Shaping a Minibinder for Arabidopsis Makorin

A surface made largely of loops poses a mixed chemical problem: nonpolar side chains lie beside charged groups and exposed backbone, and a partner must accommodate them together. Such a site on the E3 ubiquitin-protein ligase makorin (MKRN) of Arabidopsis thaliana was the target for an 82-residue minibinder. All structures, and all judgments of stronger, weaker or unchanged binding, were computed rather than measured.

Target sequence: MSDRILCKFFVHGSCLKGENCEFSHDSKDPPNNVCTFYQKRICLYGSRCRYDHVRAASNLPLSSDSESLDRSISTTPSRHLQQQGDNNDGDKSSNVYCIHPREYPICSFAAAGDCPRGNQCPHMHGDLCNTCGKKCLHPFRPEEREEHTKECEKKQKHIEALKQSQDIECSVCLDRILSKATPGERKFGLLTECDHPFCIQCIRNWRSSAPVSGMDVNSTLRACPICRKLSYFVVPSVVWYSSPEEKKEIIDIYKAKLRSIDCKHFNFGNGNCPFGASCFYKHAYSDGHLEEVVLRHLGSQEGETVITDSIRLSEFLGGLQIF

Starting binder: SKVKIVVTVEGDPEELKNIARTLRFSARKGKLKVEVTIETDGTTITVKVEGSPEEVEWFRMLLEILAKKYGAQVTVVEIEVE

In the starting design, the initial running best, binder helix 1 lay against the target's C173 and L174. Helix 2 covered the target's W206 and neighboring loops.

The first mutant combined N to Q at position 18 with L to N at position 62. N18, on helix 1, had no stable contact, while L62, on helix 2, rested against the target's V172 and W206. Following these substitutions, the binder was predicted to bind far less tightly. It could not be placed reliably on the target. A polar amide was probably ill suited to that nonpolar patch, although neither substitution was tested alone.

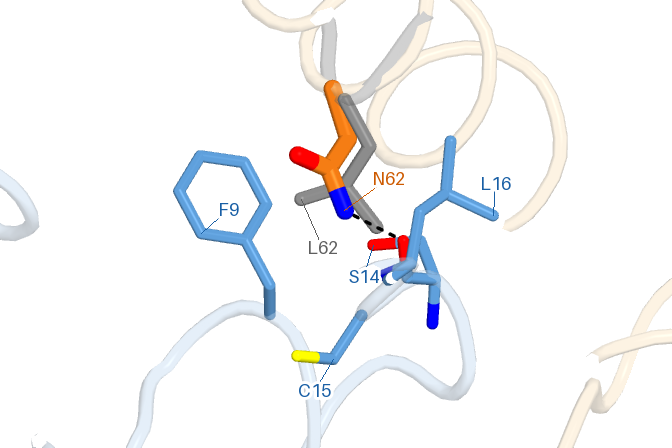
L to N at position 62, with the old binder overlaid on the new placement, the old side chain gray, the new one orange, and target residues F9, S14, C15 and L16 blue. Only one of the repeated predictions is pictured each time, with dashes for its possible hydrogen bonds; a bond that most other predictions lack is treated as absent in the text.

The next mutant carried T to V at position 22 and E to Y at position 55. T22, on helix 1, touched the target's C173 and L174, and E55, on helix 2, formed a salt bridge with the target's R228. The pair seemed to hurt predicted binding severely, leaving no dependable bound structure. Losing the hydroxyl, losing the charge or adding a bulky ring could each have contributed.

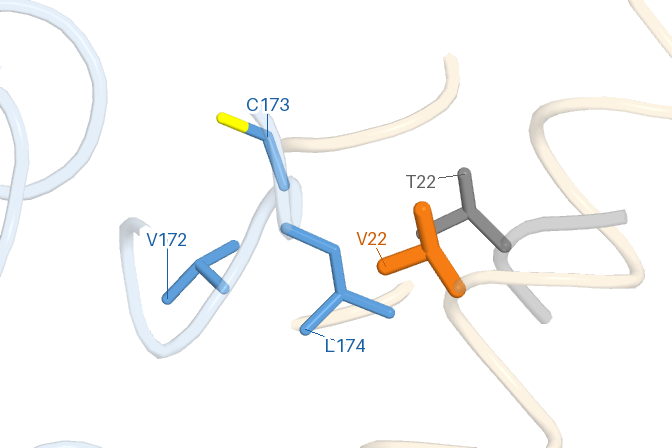
T to V at position 22, with target residues V172, C173 and L174.

Then came N to R at position 18 and S to L at position 26, both at helix 1 positions without lasting target contacts. Together they made the binder bind better in the prediction, and this became the running best. R18 formed a salt bridge with the target's D175, while L26 grazed its S171 and V172. Charge pairing was a plausible reason, but leucine's share could not be separated.

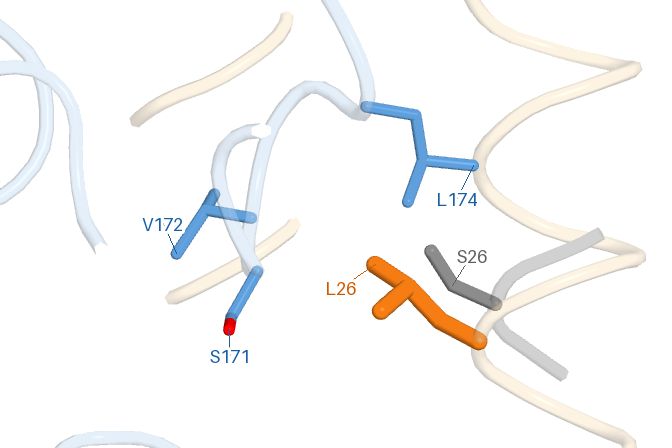
S to L at position 26, with target residues S171, V172 and L174.

Another mutant paired L to S at position 26 with I to M at position 65. L26 had brushed the target's S171 and V172, and I65, on helix 2, had leaned on its N205 and W206. With these substitutions, the binder was expected to bind much less tightly. No trustworthy arrangement emerged, so contacts could not explain the loss.

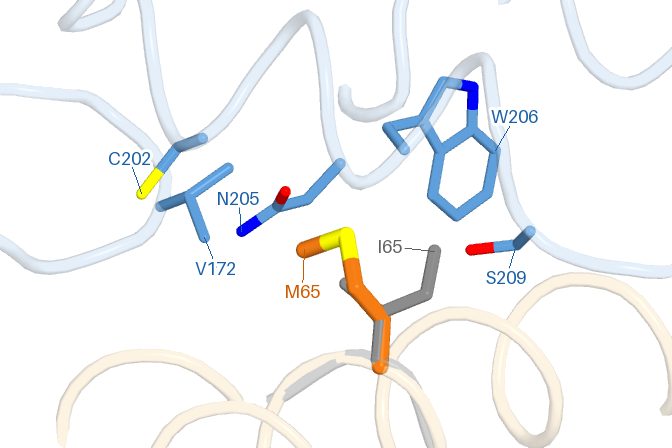
I to M at position 65, with the old binder overlaid on the new placement, near target residues N205 and W206.

G to A at position 30 added a methyl group to a helix 1 residue with no regular target partner. The change seemed to hurt modelled binding. A30 also made no stable contact. Elsewhere, binder E54 met the target's R228 as E55 lost its salt bridge, and binder W58 exchanged the target's T220 for I226. The methyl may have disturbed the fit without offering a contact of its own.

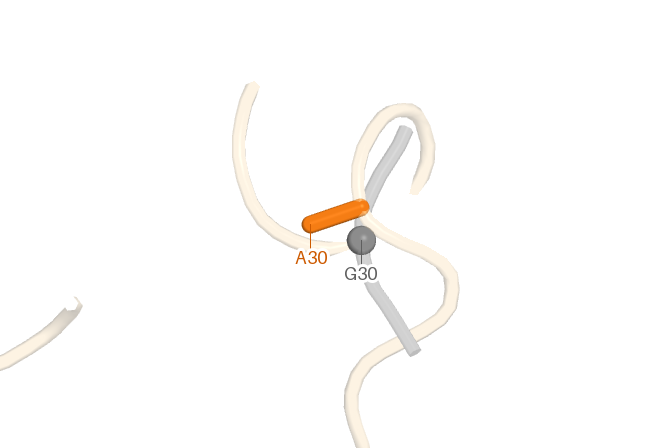
G to A at position 30, with no target residue near enough to draw.

W to L at position 58 replaced a helix 2 residue that touched the target's W206, M215, T220, A223, P225 and R228 and hydrogen-bonded to the P225 backbone. This made computed binding far worse, and the binder's placement became uncertain. Leucine lacks both the broad indole face and its hydrogen-bond donor, which likely explained the loss.

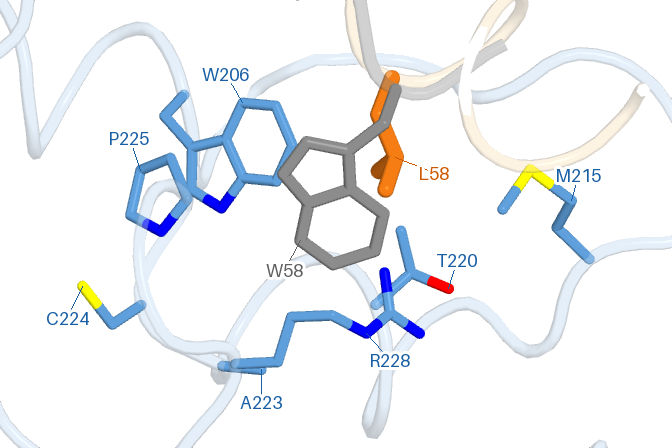
W to L at position 58, with target residues including W206, T220, P225 and R228.

The following mutant joined L to S at position 26 with I to N at position 65. As before, L26 had skimmed the target's S171 and V172, and I65 had contacted its N205 and W206. After these substitutions, the binder was predicted to hold far less tightly, with no convincing bound structure. Reduced nonpolar surface was a possible cause, but the same reversion at 26 had accompanied methionine at 65, so position 65 alone could not be blamed.

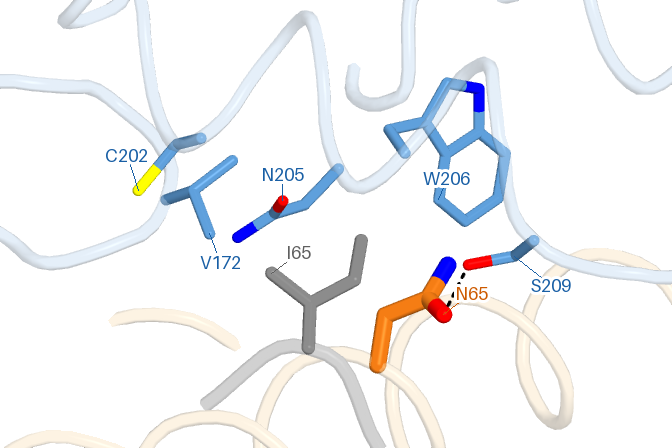
I to N at position 65, with target residues including C202, N205 and W206.

G to L at position 30 put a branched side chain where glycine had made no stable contact. The change seemed to help predicted binding greatly and was carried into the running best. L30 and its neighbor K29 both met the target's I226, although binder E55 lost its salt bridge. Leucine was presumably long enough to reach a nonpolar partner that alanine could not.

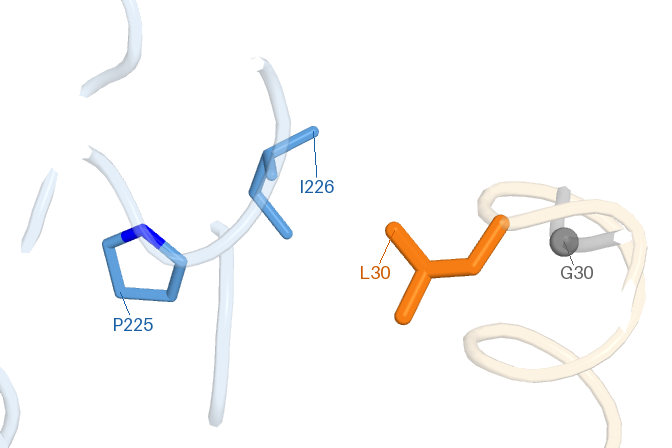
G to L at position 30, with target residues P225 and I226.

T to I at position 22 altered the residue lying against the target's C173 and L174. It made no appreciable difference to computed binding and was not kept. I22 touched the same residues, suggesting that threonine's hydroxyl had contributed little.

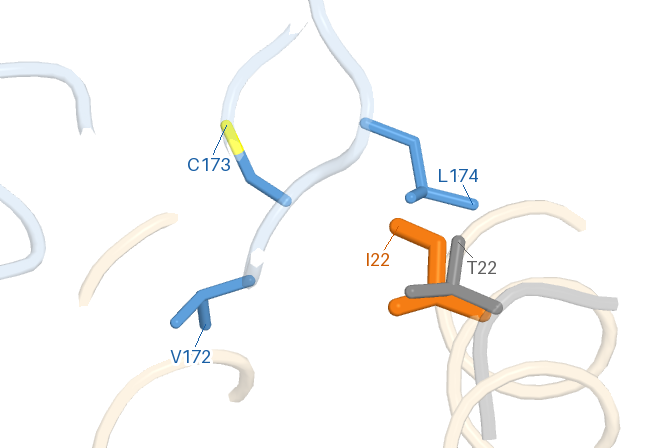
T to I at position 22, with target residues V172, C173 and L174.

E to Y at position 55 was then tried alone, with E55 now only just reaching the target's R228. Following this substitution, the binder was expected to bind far less tightly. Y55 lay against R228, but binder K29 and L30 both lost the target's I226. The ring apparently gained its contact at the expense of more valuable ones, and it may also have harmed the earlier mutant containing it.

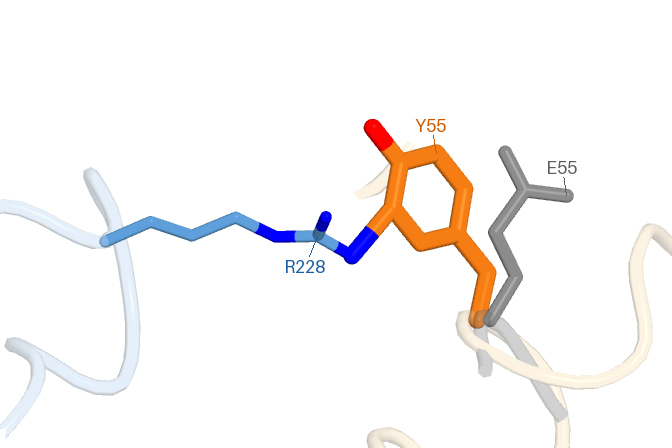
E to Y at position 55, with target residue R228.

T to S at position 22 removed a methyl group beside the target's C173 and L174. The change seemed to help modelled binding slightly, giving a new running best. S22 kept those contacts and hydrogen-bonded to the target backbone at V172 and C173. Binder R21, F25 and K69 gained the target's L174, S171 and Q201 respectively, while K29 lost I226. The unbranched side chain probably let its hydroxyl approach the backbone more easily.

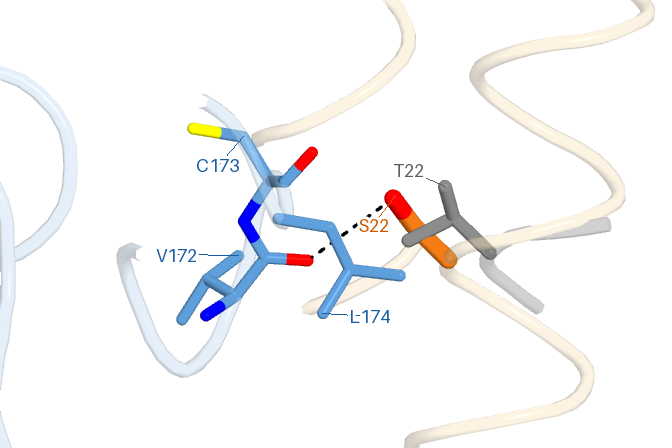
T to S at position 22, with target residues V172, C173 and L174.

On helix 2, M to G at position 61 came with I to S at position 65. M61 had touched the target's W206, P211 and T220, and I65 its N205 and W206. The pair made predicted binding worse. G61 scarcely reached the target's W206 and S209, while S65 kept its neighbors and added hydrogen bonds to C202, N205 and W206. Those bonds apparently could not offset lost nonpolar bulk or glycine's tendency to loosen a helix.

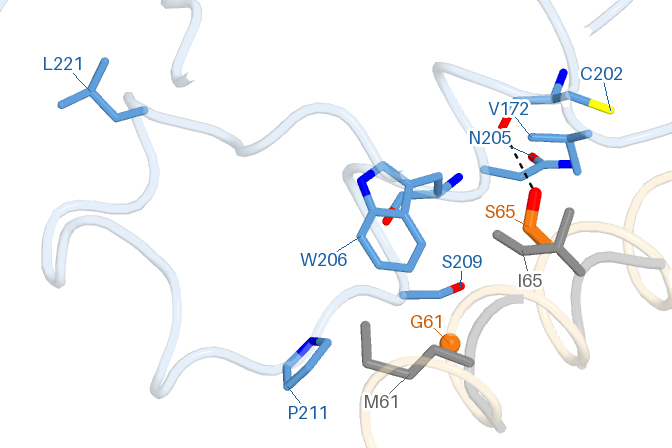
M to G at position 61 and I to S at position 65, with target residues including N205, W206 and P211.

F to V at position 25 shortened a helix 1 side chain resting on the target's S171 and L174. Afterward, the binder was predicted to bind about as tightly as the running best, which stayed unchanged. V25 retained L174, binder K29 regained the target's I226, and binder K69 lost its salt bridge to D175. An aromatic ring therefore appeared unnecessary here.

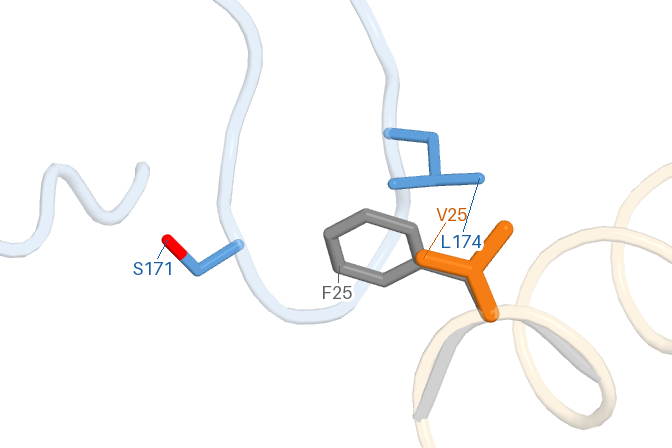
F to V at position 25, with target residues S171 and L174.

M to F at position 61 was combined with I to L at position 65, where M61 had met the target's W206, P211 and T220, and I65 its N205 and W206. The combination seemed to hurt computed binding. F61 spread across the target's W206, A210, P211, V212 and M215, and L65 kept isoleucine's partners, but binder E57 lost its hydrogen bond to the V212 backbone. The new shapes may have displaced useful neighbors, though neither substitution was isolated.

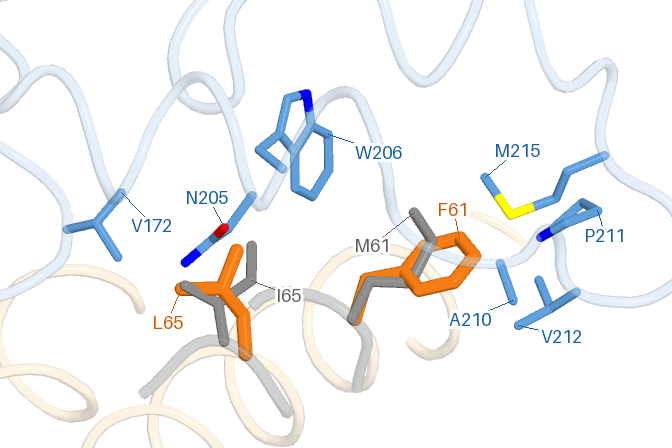
M to F at position 61 and I to L at position 65, with target residues including W206, P211, V212 and M215.

The best design overall carried R18, S22, L26 and L30, and was predicted to bind far better than the start.

Final binder: SKVKIVVTVEGDPEELKRIARSLRFLARKLKLKVEVTIETDGTTITVKVEGSPEEVEWFRMLLEILAKKYGAQVTVVEIEVE

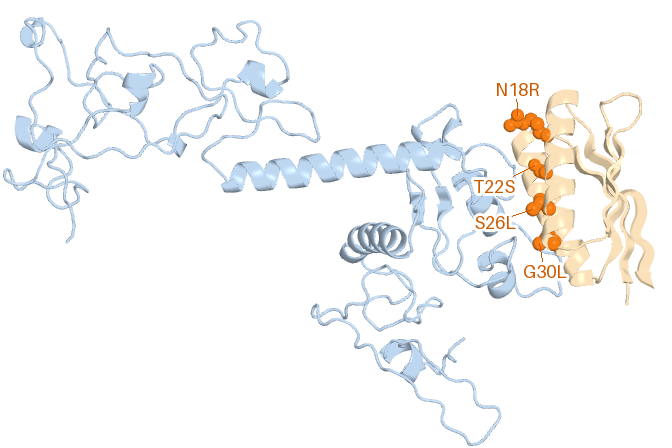
The final complex, with the target pale blue, the binder pale orange and side chains differing from the start as orange spheres.

On binder helix 2, the predictions favored tryptophan at 58, supplying a broad ring and a hydrogen bond to the target's P225 backbone. They also favored keeping nonpolar M61, L62 and I65 around the target's W206, though these were changed only in paired substitutions. On helix 1, they favored leucine at 30 to reach the target's I226, the combination of arginine at 18 facing D175 with leucine at 26, and, slightly, serine at 22 to bond with the loop backbone. Position 22 also tolerated isoleucine, and 25 tolerated valine. The predictions argued against leucine at 58, alanine at 30, tyrosine at 55, and trading the nonpolar core for small or polar residues.